Student: The target is a DUF4258 domain-containing protein from Cyclobacteriaceae.

Target sequence: MKNFHFPGTIQLSNHCSSRIIQRGISDEAIRLVIYYGDIIHKQRLKFHFLTRARCQKLDIPIELVRDLMVITNLNRTEVVTCYKNPNAIHEVKKKSKRLGRTPKYQKQNRQIIRELKKQQVA

Starting minibinder: HHHHHHHHEEEEEEEEFEALLERISALFISMFIESSSRFDEIAQRNNGPISEEMEEEYDRILQEITQSMFETMDEVEEEMEEERRRQQQ

Predicted complex (target, then binder):
Amino acid sequence: MKNFHFPGTIQLSNHCSSRIIQRGISDEAIRLVIYYGDIIHKQRLKFHFLTRARCQKLDIPIELVRDLMVITNLNRTEVVTCYKNPNAIHEVKKKSKRLGRTPKYQKQNRQIIRELKKQQVA
Amino acid sequence: HHHHHHHHEEEEEEEEFEALLERISALFISMFIESSSRFDEIAQRNNGPISEEMEEEYDRILQEITQSMFETMDEVEEEMEEERRRQQQ
């Protein structure tokens, strides 16, 4: 049985801890994804995930971490939230030039930017 | 109309874009936290186990917030790059 090393302390907010327990996502799964997964850095957040290939290389049971996305602050001291979605990895890896494949979200994004620009000028 | 105005305008525009990115980042972080709090309230009031469909819907909402964050940030970054090119002409 393989033993994984988890350096440091990661804190979960009360809200996050409650959801993780209800969802059945183990603390081990979260730590595996954070410490052994790939990272995509976007502004003040880190998006952590484990690929199938990386799980095979590290002998991590894929069932434990399948489709799991974990979002942390920059220094990885706090888990902001986590979720499971079959498309999670794809959505964080795709290029910006492919944005707006779903027109609904593209329109919403433009509205957000417009409103924030109005507040910044005012 | 003065020659030095061009340099001053570039600094102000970079500061405006950086401030916009900071505000967008704060908005999306707030959306992640609010979604978690709202889900916890619904789960607490349900007085029982949350259905798989409700959990899947919550996961879908978080995925949509993530997608929106990446798209919004990338759009602003593209706007910043385009403005920088115009200033260099």

Tutor: Every structure and binding effect we discuss is computed rather than measured.

Student: The first step is p.Phe28Leu/p.Phe70Lys. Binder Phe28 grazes target Ile112, while Phe70 sits against target Ile40, Lys42, Phe47 and Val92. Does predicted binding go down?

Tutor: Yes, sharply, so the starting design stays the template, our best so far. The variant has no reliable pose. A charged lysine probably suits that largely hydrophobic patch poorly, though either substitution could be responsible.

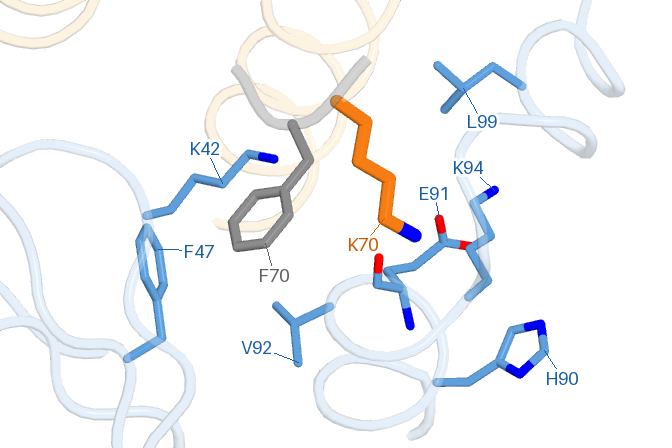
Binder p.Phe70Lys, overlaid on the earlier pose near target Lys42, Phe47 and Val92, with the old side chain gray, the new one orange and target residues blue. Here and below, any dashes link polar atoms that lie close in one sampled model; the description keeps to bonds found in a majority of the models.

Student: Is the binder expected to bind better with p.Phe70His/p.Glu78Tyr? Phe70 occupies that same patch, and Glu78 has no steady partner.

Tutor: No, worse, and the template stays. The placement is uncertain, but histidine is more polar than phenylalanine, so both paired changes hint that position 70 prefers a nonpolar side chain.

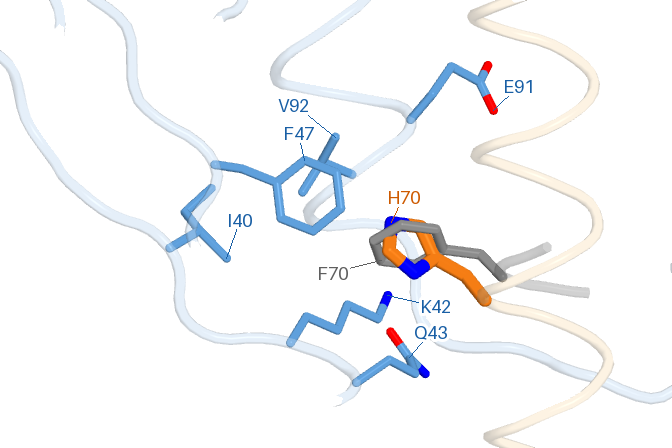
Binder p.Phe70His beside target Ile40, Lys42, Phe47 and Val92.

Student: What's the predicted outcome of p.Phe28Met/p.Tyr58Val? Binder Phe28 brushes target Ile112, and Tyr58 rests on target Arg19.

Tutor: A reduction, with no dependable pose, so neither is kept. Both remove an aromatic ring, which might cost packing at the interface or within the binder.

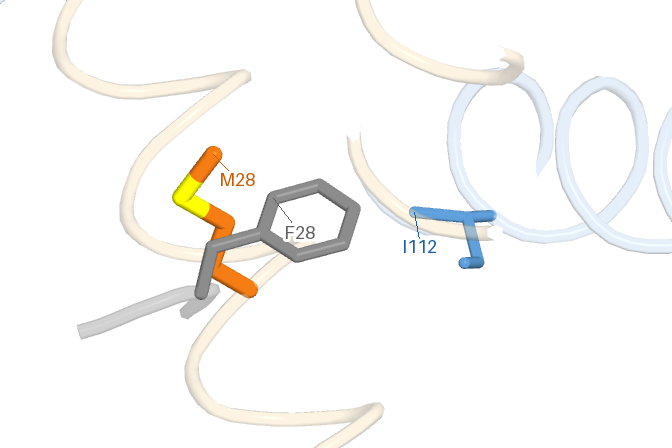
Binder p.Phe28Met, overlaid on the earlier pose near target Ile112.

Student: Binder Phe32 lies against target Leu45, Ile71 and Thr81, and binder Glu71 hydrogen-bonds to target Asn109. Does p.Phe32Arg/p.Glu71Met strengthen the modelled hold?

Tutor: No, it gets much weaker, and both are dropped. The pose is unresolved. I suspect the cost of burying arginine's charge against those strand residues, but it isn't tested alone.

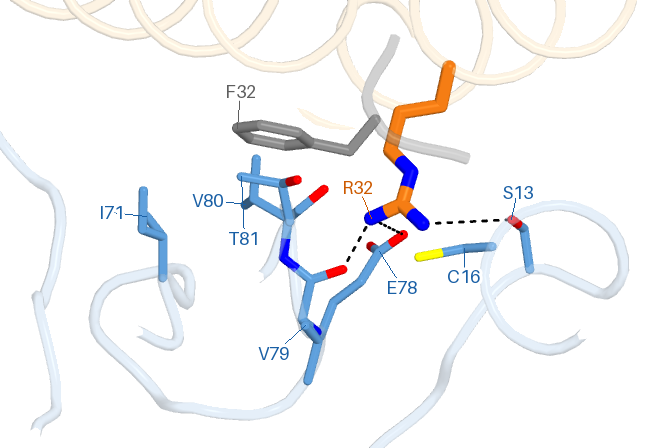
Binder p.Phe32Arg near target Ile71, Val80 and Thr81.

Student: Binder Ile29, in the first helix, touches target Leu45. After p.Ile29Asp, does predicted binding fall?

Tutor: Yes, it falls, and the template stands. No trustworthy pose emerges. Aspartate is short, charged and unfavorable in helices, so it probably replaces a hydrophobic contact poorly.

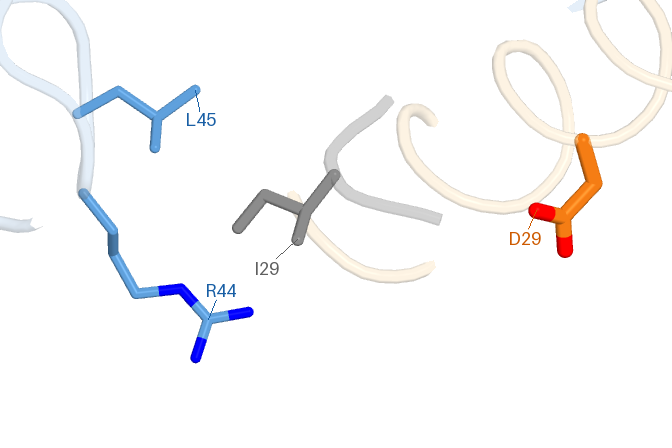
Binder p.Ile29Asp, overlaid on the earlier pose beside target Arg44 and Leu45.

Student: Binder Glu77 only just reaches target Lys42. Is binding predicted to be better with p.Glu77Ala?

Tutor: No, worse, so Glu77 stays. The variant can't be placed with confidence. Lost attraction to the lysine might contribute, but so faint a contact hardly explains the result.

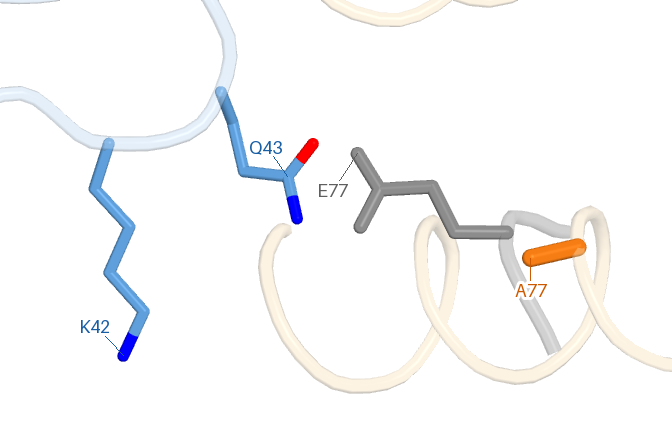
Binder p.Glu77Ala near target Lys42 and Gln43.

Student: Binder Glu22 forms a salt bridge with target Arg44, and Glu75 leans on target Ile113. What's the computed outcome of p.Glu22Asp/p.Glu75Leu?

Tutor: An improvement, and this becomes the template. Asp22 keeps the bridge, while Leu75 nestles against target Asn109, Arg110 and Ile113. Leucine plausibly covers that helix face better than a charged side chain, though the credit can't be divided.

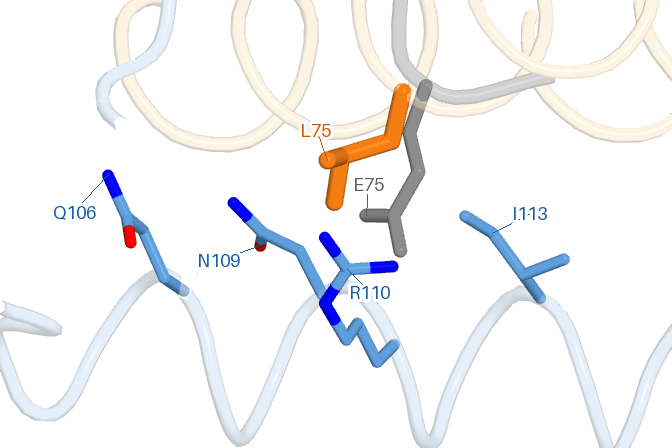
Binder p.Glu75Leu against target Asn109, Arg110 and Ile113.

Student: Does p.Ala19Gln/p.Leu20Tyr strengthen predicted binding? Binder Ala19 skims target Gln120, and Leu20 contacts target Leu116 and Lys117.

Tutor: No, it gets far weaker, and the template is unchanged. Both side chains grow and become more polar, perhaps fitting that target helix poorly, but there's no credible pose to check.

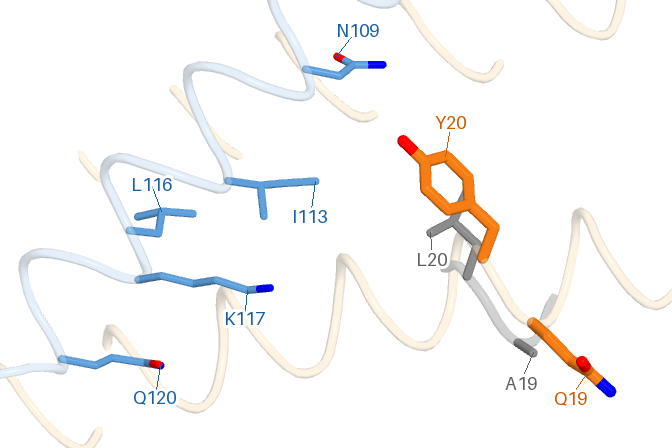
Binder p.Ala19Gln/p.Leu20Tyr near target Leu116, Lys117 and Gln120.

Student: Binder Gln67, in the second helix, touches target Glu91. Does modelled binding drop after p.Gln67Glu?

Tutor: No, it rises instead, and Glu67 joins the template. It forms a salt bridge with target Lys104 and a hydrogen bond with target Tyr105. These apparently outweigh having the like charge of Glu91 nearby.

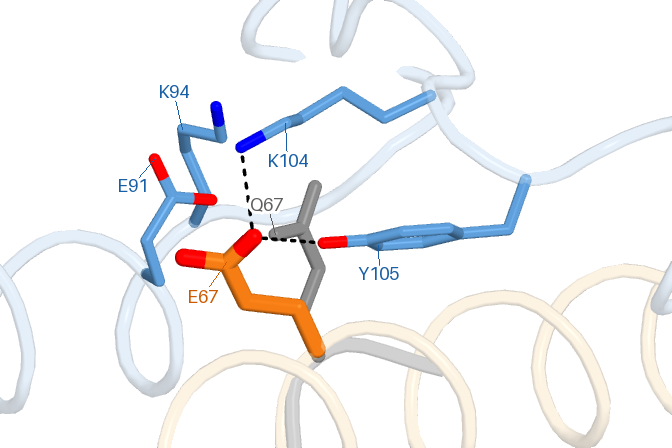
Binder p.Gln67Glu among target Glu91, Lys104 and Tyr105.

Student: Should the binder bind better with p.Tyr58Phe, according to the predictions? Its Tyr58 rests on target Arg19.

Tutor: No, far worse, so tyrosine stays. The pose becomes uncertain. Only a hydroxyl is removed, suggesting a polar role in this template, but the contact with Arg19 doesn't explain so large a loss.

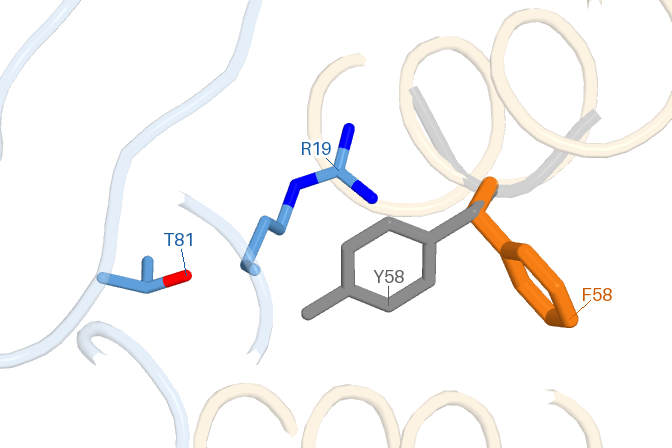
Binder p.Tyr58Phe near target Arg19 and Thr81.

Student: What's the expected outcome of p.Met69Tyr/p.Glu71Val? Binder Met69 touches target Leu45 and Phe47. Binder Glu71 lies along target Pro103 and Tyr105, hydrogen-bonding to Asn109 and the backbone of Lys104 and Tyr105.

Tutor: An improvement, and both enter the template. Tyr69 keeps methionine's partners, adds target Lys42, and hydrogen-bonds to the backbone of target Lys42 and Arg44. Val71 trades its polar bonds for packing against target Ser96, Gly100 and Asn109. Tyrosine seems suited to a hydrophobic spot edged by exposed backbone, though valine may contribute too.

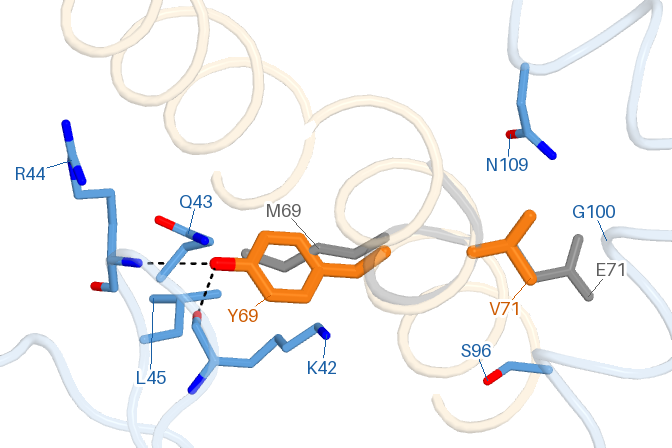
Binder p.Met69Tyr/p.Glu71Val with target Lys42, Arg44, Leu45, Ser96, Gly100 and Asn109.

Student: Binder Glu55 forms a salt bridge with target Arg23. Binder Glu77 now has one with target Lys42, plus a hydrogen bond to target Gln43. Does p.Glu55Gln/p.Glu77Ala strengthen the predicted hold?

Tutor: No, it stays roughly where it was, as does the template. Gln55 still touches target Arg23 and hydrogen-bonds to the backbone of target Gln22, while Ala77 has no steady partner. Alanine hurt earlier, so either the template now tolerates it or Gln55 compensates.

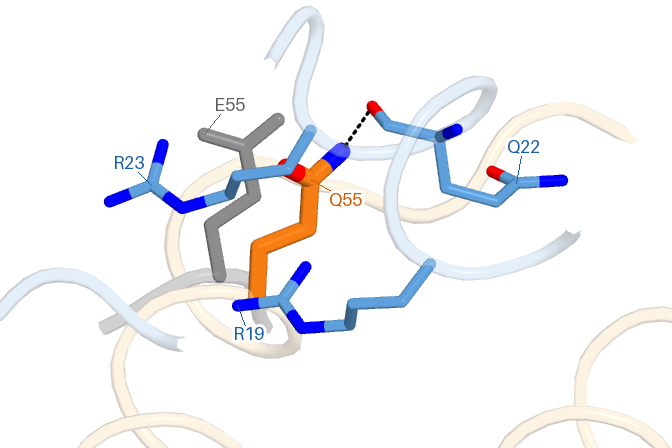
Binder p.Glu55Gln near target Arg19, Gln22 and Arg23.

Student: After p.Tyr69Phe/p.Glu79Arg, does computed binding go down? Binder Tyr69 has those backbone hydrogen bonds, and Glu79 pairs with target Lys117.

Tutor: Yes, it goes down, and neither is kept. Phe69 preserves the packing but loses the hydrogen bonds. Arg79 gives up the salt bridge and sits against the like-charged target Arg110. Either could account for the decline.

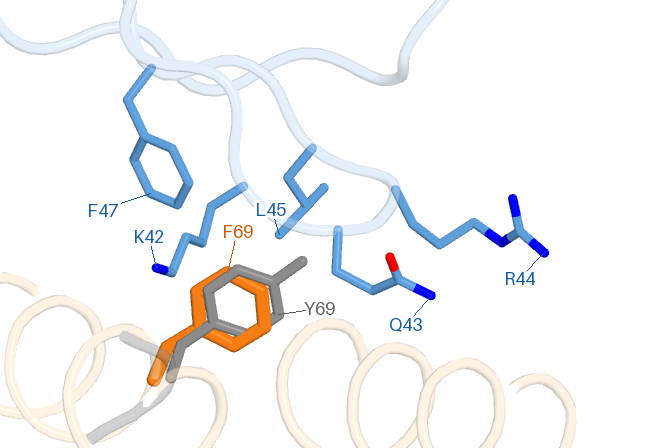
Binder p.Tyr69Phe beside target Lys42, Arg44, Leu45 and Phe47.

Student: Binder Glu15 has no stable contact, and Tyr58 now hydrogen-bonds to target Thr81. Is predicted binding better with p.Glu15Asp/p.Tyr58Phe?

Tutor: No, about the same, and we keep the template. Asp15 finds no partner, and Phe58 loses the bond and merely grazes target Arg19. So the hydroxyl isn't always needed. Its earlier importance may depend on the surrounding sequence, and the contacts don't explain the difference.

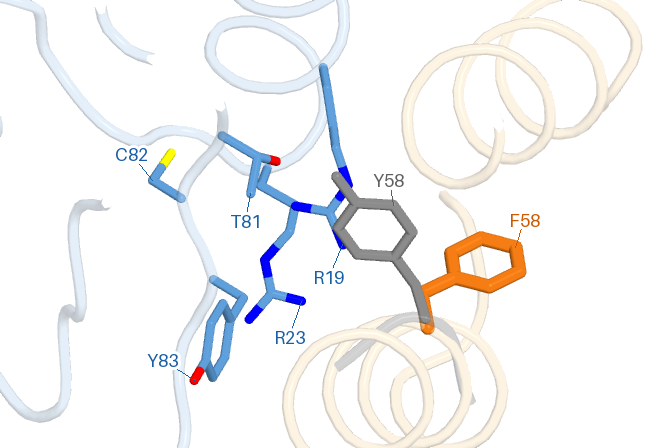
Binder p.Tyr58Phe near target Arg19, Thr81 and Tyr83.

Student: What's the modelled outcome of p.Arg23Gln? The binder's Arg23 stretches along target Leu116, Gln119 and Gln120.

Tutor: No meaningful shift, so the template keeps arginine. Gln23 touches only Leu116, which suggests that the charge and longer reach add little here.

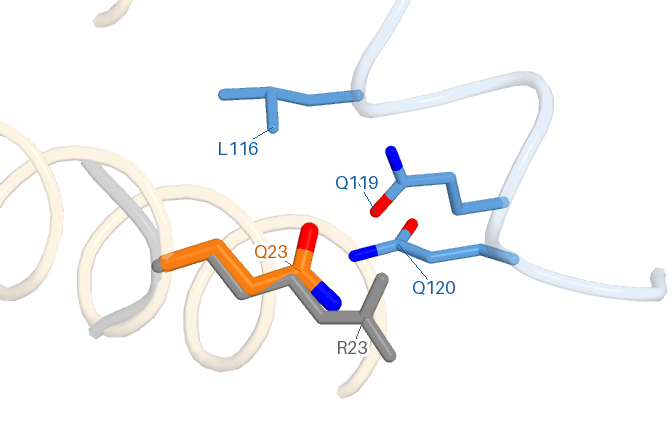
Binder p.Arg23Gln by target Leu116, Gln119 and Gln120.

Student: Binder Glu18 meets target Arg44 through a salt bridge and a backbone hydrogen bond, and Glu55 pairs with target Arg23. Is p.Glu18Ala/p.Glu55Gln predicted to strengthen binding?

Tutor: Yes, it strengthens binding, giving a new template. Both bridges vanish, though Ala18 keeps the backbone bond and Gln55 still touches target Arg23. Elsewhere, binder Phe70 gains contact with target Arg98. Exposed salt bridges often contribute little, and alanine favors helices, but the contacts don't clearly explain this gain.

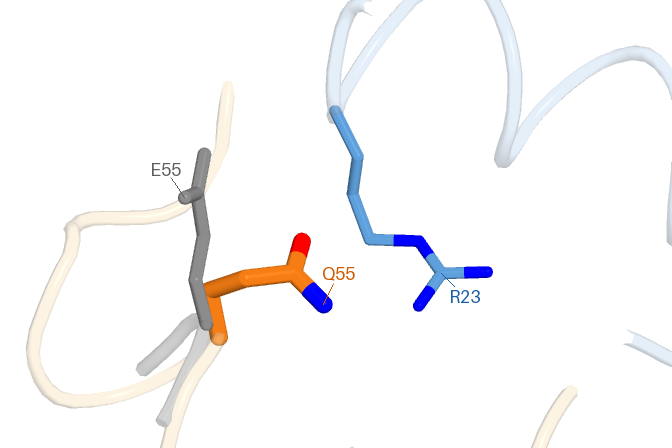
Binder p.Glu55Gln next to target Arg23.

Student: Binder Arg23 lies along the same target helix, hydrogen-bonding to Gln119, and Tyr69 contacts target Lys42, Leu45, Phe47 and the nearby backbone. Does predicted binding decline after p.Arg23Ile/p.Tyr69Val?

Tutor: Yes, steeply, and both are discarded. No reliable pose remains. Position 23 tolerated glutamine, so I suspect valine, which lacks tyrosine's reach and hydroxyl, although isoleucine could also be at fault.

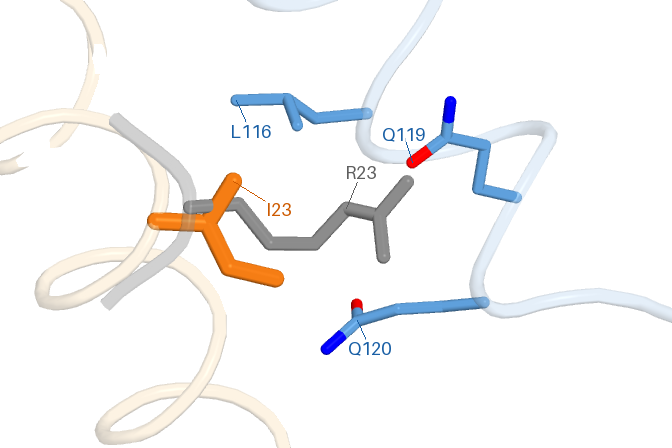
Binder p.Arg23Ile near target Leu116, Gln119 and Gln120.

Student: Binder Leu20 touches target Leu116, Lys117 and Gln120, and Leu21 touches target Gln43 and Arg44. Is binding expected to be better with p.Leu20Phe/p.Leu21Asn?

Tutor: No, worse, so the template holds. Phe20 keeps the same partners, but Asn21 scarcely reaches target Gln43, and binder Ala18 loses its backbone bond to target Arg44. The shorter, polar asparagine may loosen this edge, though the bulkier Phe20 could share the blame.

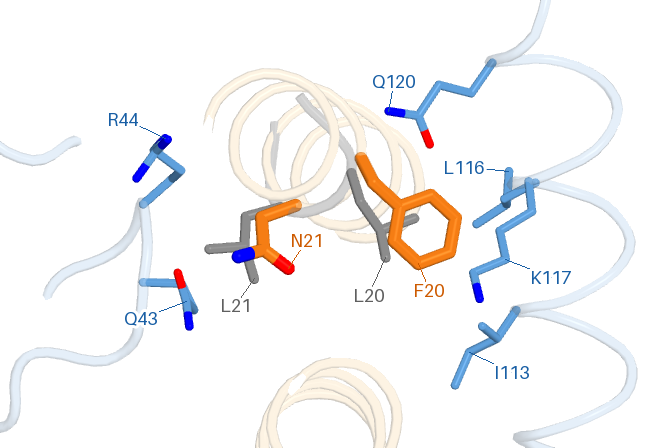
Binder p.Leu20Phe/p.Leu21Asn with target Gln43, Arg44, Leu116, Lys117 and Gln120.

Student: Which design comes out best overall?

Tutor: The current template, carrying p.Glu18Ala/p.Glu22Asp/p.Glu55Gln/p.Gln67Glu/p.Met69Tyr/p.Glu71Val/p.Glu75Leu. It is predicted to bind far better than the starting design, with a confidently modelled interface.

Final sequence: HHHHHHHHEEEEEEEEFAALLDRISALFISMFIESSSRFDEIAQRNNGPISEEMQEEYDRILQEITESYFVTMDLVEEEMEEERRRQQQ

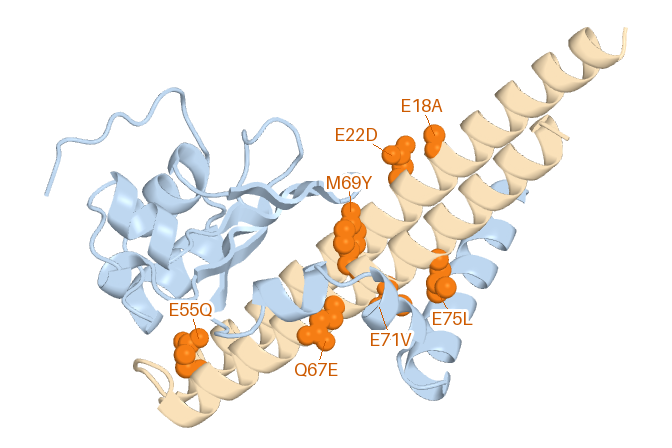
The whole final complex, with the target pale blue, the binder pale orange and side chains that differ from the start as orange spheres.

Student: So what does this target want from a binder?

Tutor: The predictions favor a hydrophobic center laid over the target's strands: binder Ile29 on target Leu45, Phe32 on target Ile71, Val80 and Thr81, and Phe70 on target Ile40, Phe47 and Val92. Beside them, tyrosine at binder position 69 combines packing with hydrogen bonds to the target backbone. They also favor aliphatic side chains along the target's helices, at binder Leu20, Val71 and Leu75, and Leu21 against the Gln43–Arg44 loop. Most of this evidence comes from paired substitutions, so individual contributions remain uncertain.

Around that center, they favor selected acids facing the target's basic residues: binder Asp22 by target Arg44, Glu77 by target Lys42 and Glu79 by target Lys117. Binder Glu67 helps on its own, though its partner shifts to target Arg101 in the final model. Not every salt bridge is needed, since the best design does without those at binder positions 18 and 55.

The predictions argue against charged or polar replacements in the hydrophobic center, larger rings at binder position 20, a small side chain at 69 and a positive charge at 79. Keeping binder Phe28 and Tyr58 is also the safer choice, although the cost of changing Tyr58 varies with the rest of the sequence.